# Designing a nanobody against a peptidoglycan binding-like domain

The target is a peptidoglycan binding-like domain-containing protein from Cyanophyceae, possibly just one domain of it. The binding site is a mostly helical surface that mixes hydrophobic and charged side chains.

Target sequence: MSKYFVPLKEGSTGDAVIMIQENLKYLGFYFGSINGVFCQNTKAAVIKFQKHNTIPADGVVGIATRAALVRYFWN

Starting nanobody: QVQLQESGGGLVQPGGSLRLSCAASGFTSEYSIMSWVRQAPGEGREWVSSIYVADGATYYADSVKGRFTIARDNVKNTLYLLMDSLKSDDTAVYYCARLDFGSRGTKKSWGQGTQVTVSS

This is the structural model for those sequences.
Amino acid sequence: MSKYFVPLKEGSTGDAVIMIQENLKYLGFYFGSINGVFCQNTKAAVIKFQKHNTIPADGVVGIATRAALVRYFWN
Amino acid sequence: QVQLQESGGGLVQPGGSLRLSCAASGFTSEYSIMSWVRQAPGEGREWVSSIYVADGATYYADSVKGRFTIARDNVKNTLYLLMDSLKSDDTAVYYCARLDFGSRGTKKSWGQGTQVTVSS
Repeated sequence: MSKYFVPLKEGSTGDAVIMIQENLKYLGFYFGSINGVFCQNTKAAVIKFQKHNTIPADGVVGIATRAALVRYFWN
Repeated sequence: QVQLQESGGGLVQPGGSLRLSCAASGFTSEYSIMSWVRQAPGEGREWVSSIYVADGATYYADSVKGRFTIARDNVKNTLYLLMDSLKSDDTAVYYCARLDFGSRGTKKSWGQGTQVTVSS
């Protein structure tokens, strides 16, 4: 089992959050600012994405959710 | 405009190894996802692996976990796929792909593909 990054959740900030917001916007799940701040709007978009992809909808971007995001681009 | 060129494919025996390379031009964005996607004869495309440029995080399809490694050389602007323990089911054309995000929208770029054939 590989060691992975810290999960992204409400309160997270930085470039990884920008990428998640961009991913979710591209896929039609997020319409807020691309500002690198994981706020309630970002969390809601994550939950909606997780439900759409049959992932436990906890609003936390862990390994399964990031993998689903990148896989979704290429289907 | 981004251009992607794959290389390193070939014929290999089951259990063998290969390293694929993807040379990218026009690369400047930390907001990119670089990926390998494969397509076997008569089948749809199958996502293999991705790397987030911003933080280096890597992801793999279940079918290749533990056998394949994606890596990127920032200096050479080159994406790699190290393939170990190859099986006949890995036979496919392997494409390098890049998704770039920007204020003017999102851009998806594809290479032309490199053939990997695993047979005895």

Target Met19, Tyr26, Val70, Phe73 and Trp74 offer nonpolar surface, while target Asp15, Glu22, Asn23 and Arg66 offer polar partners. Residues not marked as the target's belong to the nanobody, which is numbered sequentially. All structures and binding effects here come from computation, not experiment. Each variant is built on, and compared with, the best design so far, called the working design.

## 1. Asp55→Gln + Phe101→Ser

Q: Asp55 in CDR2 forms a salt bridge with target Arg66, and Phe101 in CDR3 lies against target Met19, Glu22, Asn23 and Phe73. Does this variant outperform the starting design?

A: No, predicted binding is on par, so the starting design stays. Gln55 meets target Tyr4, while Ser101 touches target Met19 and hydrogen-bonds to target Asn23. These contacts may offset the losses.

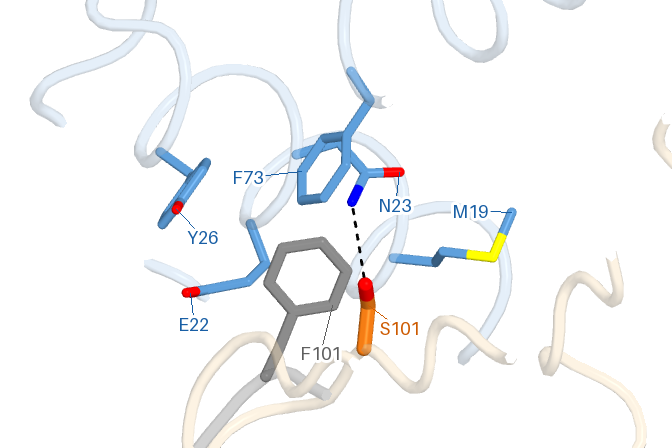
Phe101→Ser near target Met19, Asn23 and Phe73, with the old side chain gray, the new one orange and target residues blue. Each close-up shows one of several predicted models, with close polar atoms joined by dashes; the text follows the consensus of the predictions, so the two can differ.

## 2. Ala54→Val + Gly105→Arg

Q: Ala54 in CDR2 grazes target Met19, and Gly105 in CDR3 has no lasting contact. Would these mutations leave binding unaffected?

A: No, predicted binding rises, and this becomes the working design. Val54 rests against target Asp15 and Met19, Arg105 finds no stable partner, and Leu99 gains contact with target Tyr26. Valine plausibly fills space that alanine leaves open, though its effect is not isolated.

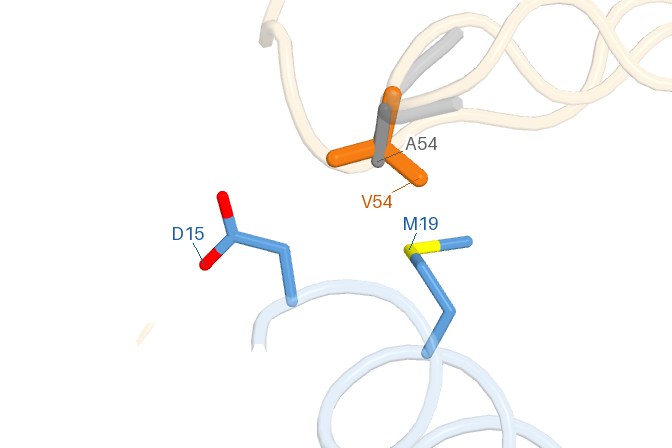
Ala54→Val beside target Asp15 and Met19.

## 3. Ser35→Trp + Ser50→Ile + Ala97→Met

Q: Ser35 in CDR1 hydrogen-bonds to target Trp74, which Ala97 in CDR3 also touches. Ser50 in CDR2 meets target Val70. Does enlarging all three weaken or strengthen the association?

A: It is predicted to weaken it. No reliable bound arrangement emerges, so the new contacts are unknown. The small originals may leave room that the target's side chains need.

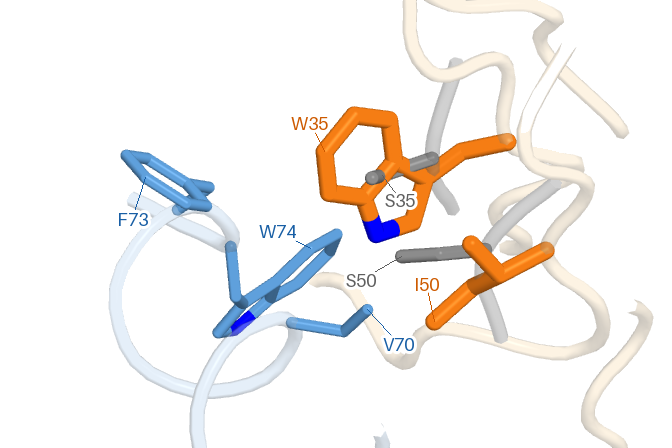
Ser35→Trp + Ser50→Ile near target Val70, Phe73 and Trp74.

## 4. Ser103→Gly + Thr106→Leu

Q: In CDR3, Ser103 has no consistent partner and Thr106 touches target Tyr26. Is it correct that this variant outperforms the working design?

A: No, computed binding is about level, and neither mutation is kept. Leu106 reaches target Tyr26 and Phe73, while Gly103 stays unengaged. Ile33 loses target Val70 and Leu99 loses target Tyr26, perhaps cancelling the gain.

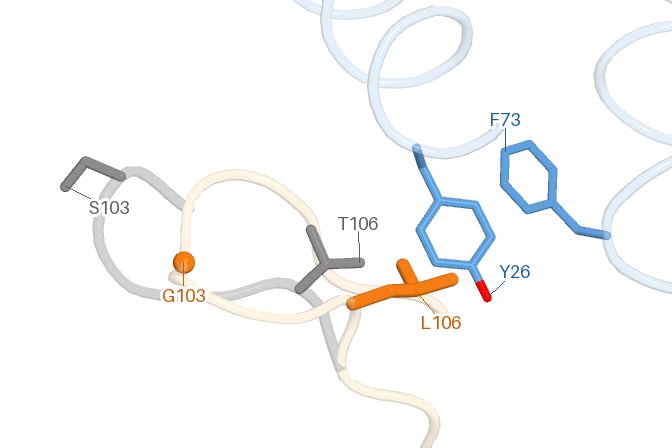
Ser103→Gly + Thr106→Leu with target Tyr26 and Phe73.

## 5. Tyr31→Phe + Ser103→Gly + Arg104→Gly

Q: Tyr31 in CDR1 hydrogen-bonds to target Asp15 and covers target Asp15, Ile18 and Met19. Ser103 and Arg104 make no persistent contact. Would binding be unaffected?

A: Yes, essentially, in the prediction, so the working design stands. Phe31 keeps the packing, suggesting that the ring matters more than the hydroxyl. Neither glycine engages, and Ile33 and Leu99 lose the same contacts as in variant 4.

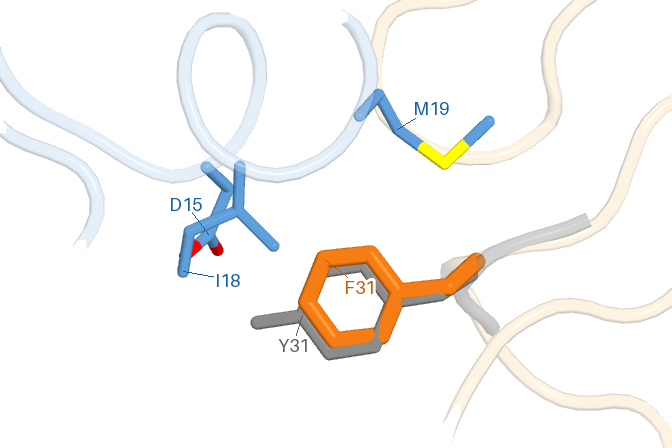
Tyr31→Phe beside target Asp15, Ile18 and Met19.

## 6. Tyr52→Ser + Arg98→Asn

Q: Tyr52 in CDR2 sits among target Met19, Arg66 and Val70 and hydrogen-bonds to target Asn23. Arg98 in CDR3 only brushes target Trp74. Does this variant weaken or strengthen the association?

A: It greatly weakens the predicted association, and the nanobody cannot be placed with confidence. Serine is probably too short to replace tyrosine's packing and hydrogen bond, although losing Arg98 could also disturb CDR3.

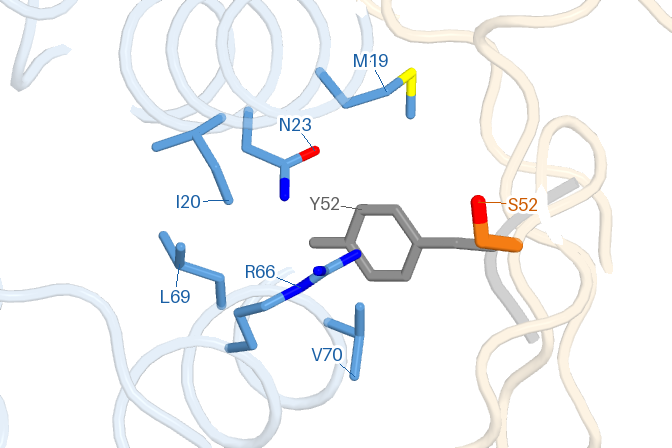
Tyr52→Ser, overlaid on the working design's pose, with target Met19, Asn23, Arg66 and Val70.

## 7. Arg104→Gly + Thr106→Leu

Q: Arg104 has no regular partner, and Thr106 leans on target Tyr26. Does this pairing outperform the working design?

A: Yes, by a large predicted margin, and both mutations are carried forward. Leu106 keeps the contact with target Tyr26, and Ser103 and Gly104 now make backbone hydrogen bonds to target Glu22, though Ile33 and Leu99 again each lose a contact. Glycine's flexibility may let the loop turn toward that acid. Neither mutation brings a gain in variants 4 and 5, which also carry Ser103→Gly, so the combination appears to matter.

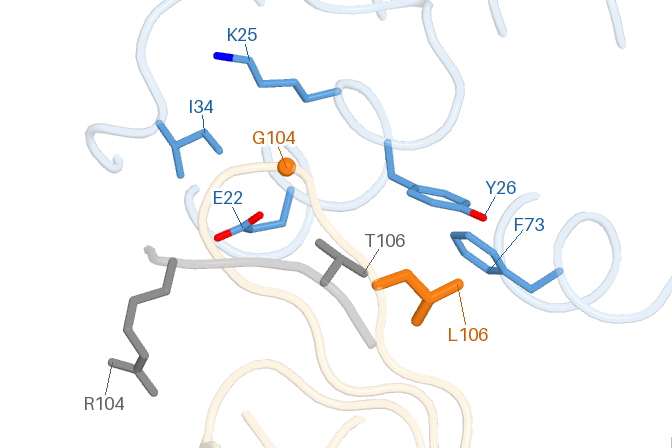
Arg104→Gly + Thr106→Leu near target Glu22, Lys25 and Tyr26.

## 8. Gly102→Ser + Ser103→Gly

Q: Gly102 in CDR3 skims target Glu22, to which Ser103 makes a backbone hydrogen bond. Would swapping them leave binding unaffected?

A: Yes, modelled binding is much the same, and the swap is not kept. Ser102 remains marginal, and Phe101 loses target Asn23. Gly103 preserves the hydrogen bond, presumably because it requires no side chain.

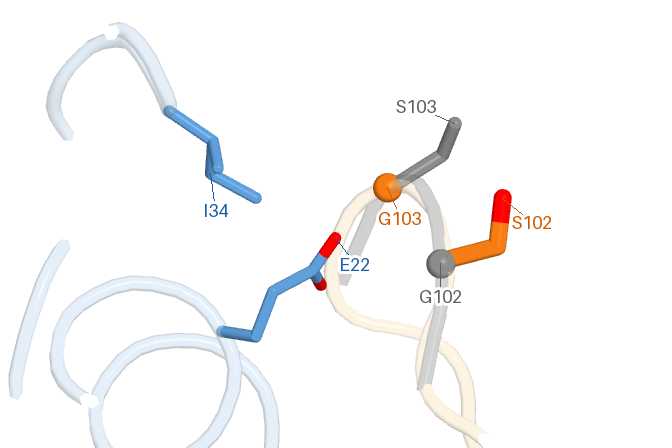
Gly102→Ser + Ser103→Gly with target Glu22 and Ile34.

## 9. Tyr52→Gly + Asp55→Tyr + Tyr59→Arg

Q: All three original CDR2 residues contact target Arg66, Asp55 through its salt bridge. Tyr52 also meets target Met19, Asn23 and Val70, and Tyr59 meets target Ala67. Does replacing them weaken or strengthen the association?

A: It sharply weakens the computed association, leaving no dependable model of the complex. Removing the Tyr52 ring and placing a positive charge near target Arg66 are both plausible causes, but they cannot be separated.

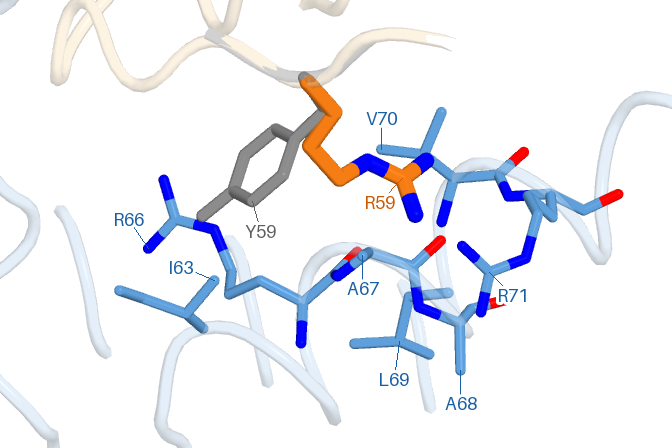
Tyr59→Arg, overlaid on the working design's pose, near target Arg66, Ala67 and Val70.

## 10. Gly102→Pro + Gly104→Asp

Q: Gly102 lightly touches target Glu22, and Gly104 makes a backbone hydrogen bond to it. Is it correct that this variant outperforms the working design?

A: No, it is predicted to fall far behind. Pro102 still only grazes target Glu22 and Asp104 loses its hold, although Tyr59 gains a hydrogen bond to target Arg66. Aspartate may repel the glutamate, and either mutation could restrict the loop.

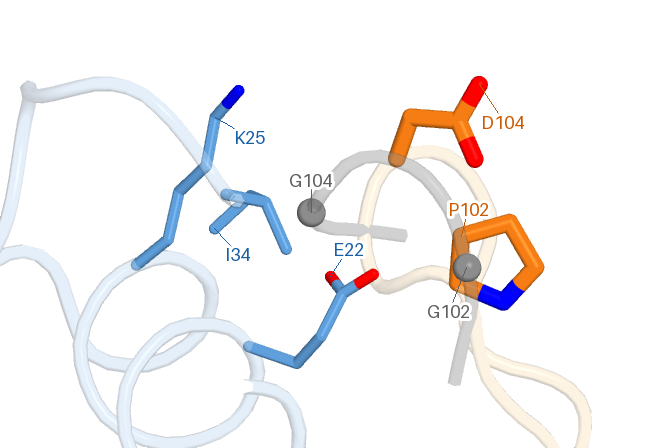
Gly102→Pro + Gly104→Asp with target Glu22, Lys25 and Ile34.

## 11. Asp55→Thr + Gly104→Tyr

Q: Asp55 pairs with target Arg66, and Gly104 hydrogen-bonds to target Glu22. Would these mutations leave binding unaffected?

A: No, expected binding drops steeply, and the bound geometry is uncertain. Since variant 1 tolerates losing the salt bridge, replacing the flexible Gly104 is the likelier cause.

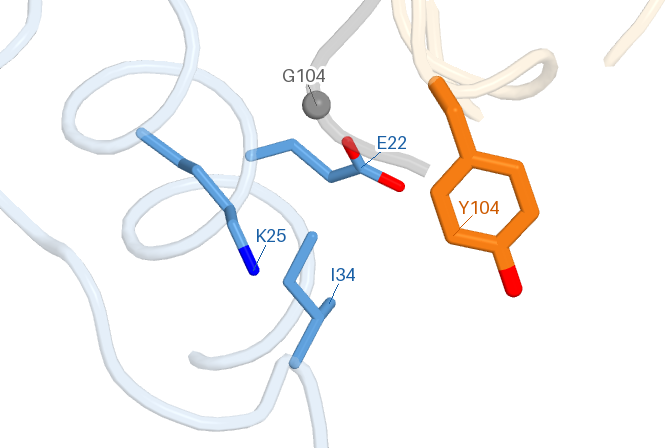
Gly104→Tyr, overlaid on the working design's pose, near target Glu22, Lys25 and Ile34.

## 12. Tyr31→Phe + Gly104→Pro

Q: Tyr31 contacts target Asp15, Ile18 and Met19, while the Gly104 backbone engages target Glu22. Does this variant weaken or strengthen the association?

A: It weakens the predicted association severely. Phe31 retains only target Ile18 and Met19, and both backbone bonds to target Glu22 vanish. Ile33 loses target Phe73 and Phe101 loses target Tyr26, though Tyr59 gains a hydrogen bond to target Arg66. Proline, rigid and lacking an amide hydrogen, is the main suspect, because variant 5 tolerates Phe31.

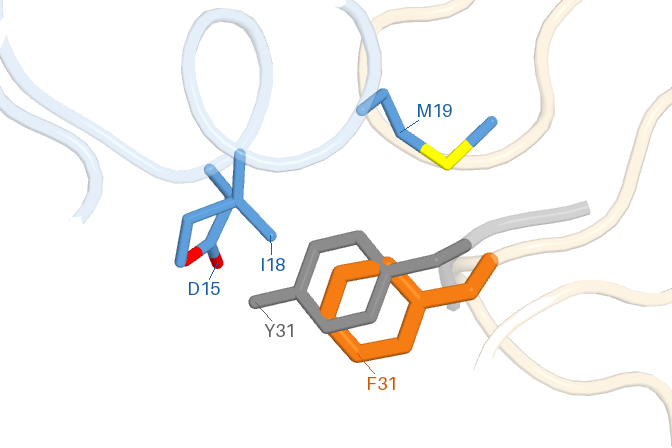
Tyr31→Phe with target Asp15, Ile18 and Met19.

## 13. Val54→Glu + Ser103→Phe + Lys108→Gly

Q: Val54 lies against target Asp15, Ala16 and Met19. In CDR3, Ser103 bonds to target Glu22 and Lys108 rests on target Trp74. Does this variant outperform the working design?

A: No, computed binding is far poorer, with no trustworthy placement. Glu54 may be repelled by target Asp15, Phe103 may crowd the loop, and Gly108 has no side chain to offer target Trp74. Any of these could contribute.

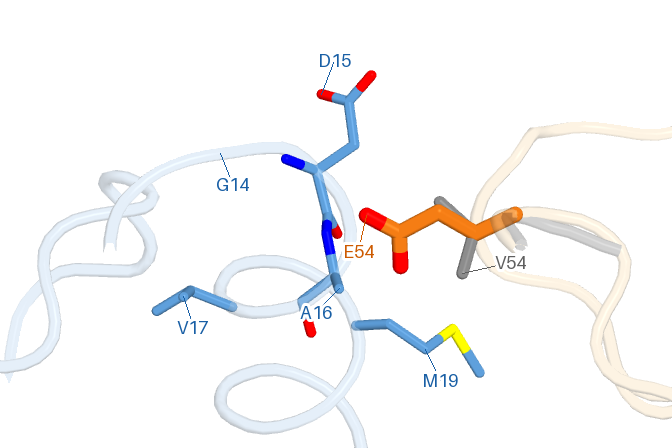
Val54→Glu, overlaid on the working design's pose, near target Asp15, Ala16 and Met19.

## 14. Tyr31→Phe + Asp100→Ser + Gly102→Ser

Q: Tyr31 hydrogen-bonds to target Asp15 and covers target Ile18 and Met19. In CDR3, Asp100 has no stable contact and Gly102 brushes target Glu22. Would binding be unaffected?

A: No, predicted binding rises, and all three mutations join the working design. Phe31 keeps the ring contacts, Ser100 stays unengaged and Ser102 remains peripheral. Glu30 gains packing against target Asp15, while Ser35 loses its hydrogen bond to target Trp74 and Phe101 loses target Asn23. These contacts do not explain the gain. Removing a negative charge from a loop near target Glu22 might help, but no variant isolates that change.

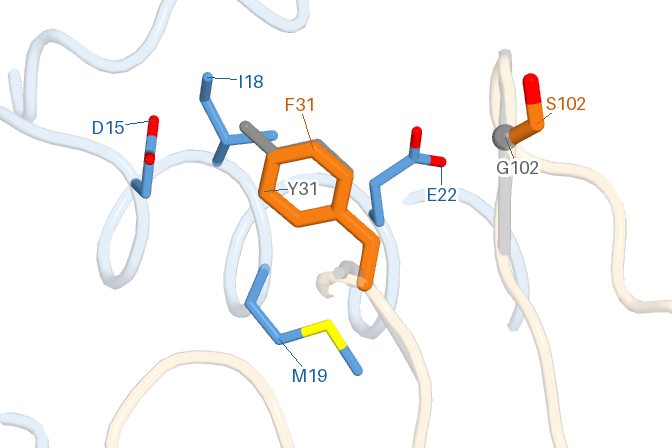
Tyr31→Phe + Gly102→Ser with target Asp15, Ile18, Met19 and Glu22.

## 15. Tyr59→Trp + Arg105→Met

Q: Tyr59 lies along target Arg66, Ala67 and Val70, and Arg105 just reaches target Glu22 and Tyr26. Does this variant weaken or strengthen the association?

A: It weakens the modelled association. Trp59 adds target Ile63, Met105 stays marginal and Ser35 regains its hydrogen bond. However, Glu30, Ser50 and Val54 lose packing against target Asp15, Val70 and Ala16, respectively. The larger ring may shift the nanobody, or arginine's charge may be missed near target Glu22.

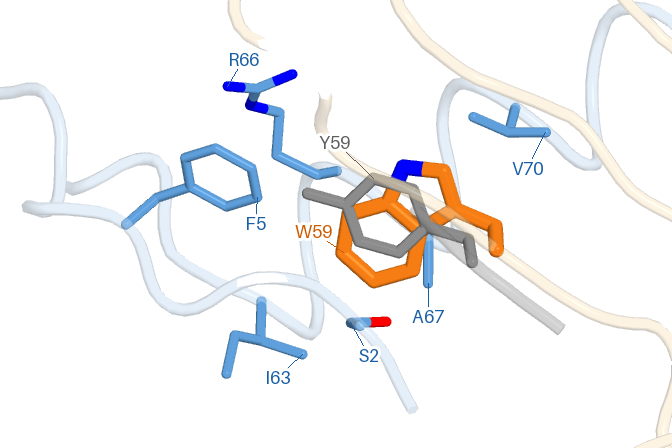
Tyr59→Trp near target Ile63, Arg66, Ala67 and Val70.

## 16. Glu30→Arg + Ser103→Gly

Q: Glu30 in CDR1 sits against the like-charged target Asp15, and the Ser103 backbone bonds to target Glu22. Does this variant outperform the working design?

A: No, predicted binding is on par, and the working design stays. Arg30 forms a salt bridge with target Asp15, and Gly103 keeps the backbone bond. Competition from water may leave the new charge pair worth little.

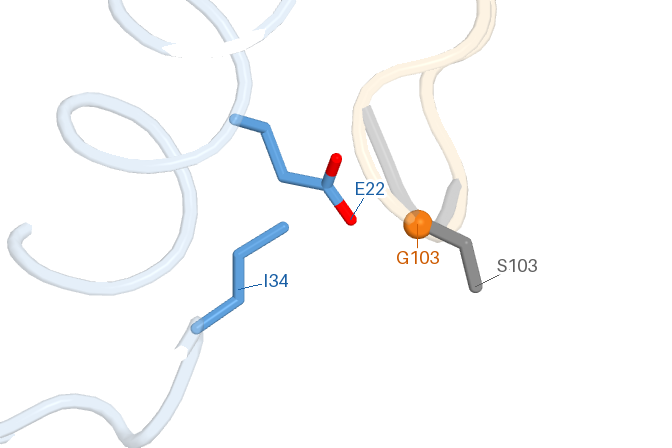
Ser103→Gly with target Glu22 and Ile34.

## The resulting design

The best design is variant 14, which carries Tyr31→Phe + Ala54→Val + Asp100→Ser + Gly102→Ser + Arg104→Gly + Gly105→Arg + Thr106→Leu. It is predicted to bind far better than the starting nanobody, with a confidently modelled interface.

Final sequence: QVQLQESGGGLVQPGGSLRLSCAASGFTSEFSIMSWVRQAPGEGREWVSSIYVVDGATYYADSVKGRFTIARDNVKNTLYLLMDSLKSDDTAVYYCARLSFSSGRLKKSWGQGTQVTVSS

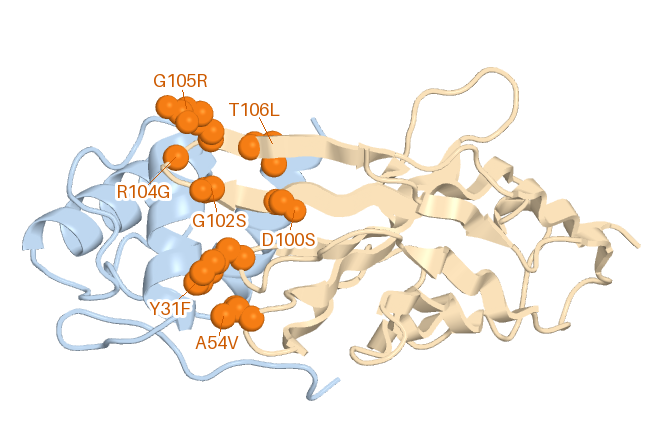
The whole final complex, with the target pale blue, the nanobody pale orange and side chains that differ from the start as orange spheres.

## What this target wants from a binder

The predictions favor hydrophobic cover for target Met19: a ring at position 31, tyrosine at 52 and a compact valine at 54. Around target Val70 and Trp74, they favor small residues at 35, 50 and 97, alongside framework Val37, Trp47 and Trp110. Asp55 and Tyr59 meet target Arg66, although Asp55 and Phe101 can be replaced together at little predicted cost.

In CDR3, the largest predicted gain comes from Gly104 together with Leu106, with the backbone bonding to target Glu22 and the leucine against target Tyr26. Positions 102 and 103 accept serine or glycine.

The predictions argue against replacing Gly104, shrinking Tyr52 or enlarging 35, 50 and 97 together, and more tentatively against an acid at 54 or tryptophan or arginine at 59. Each warning rests on variants with several mutations. Overall, the predictions favor close fit and a loop free to reach target Glu22 over added bulk or an extra salt bridge.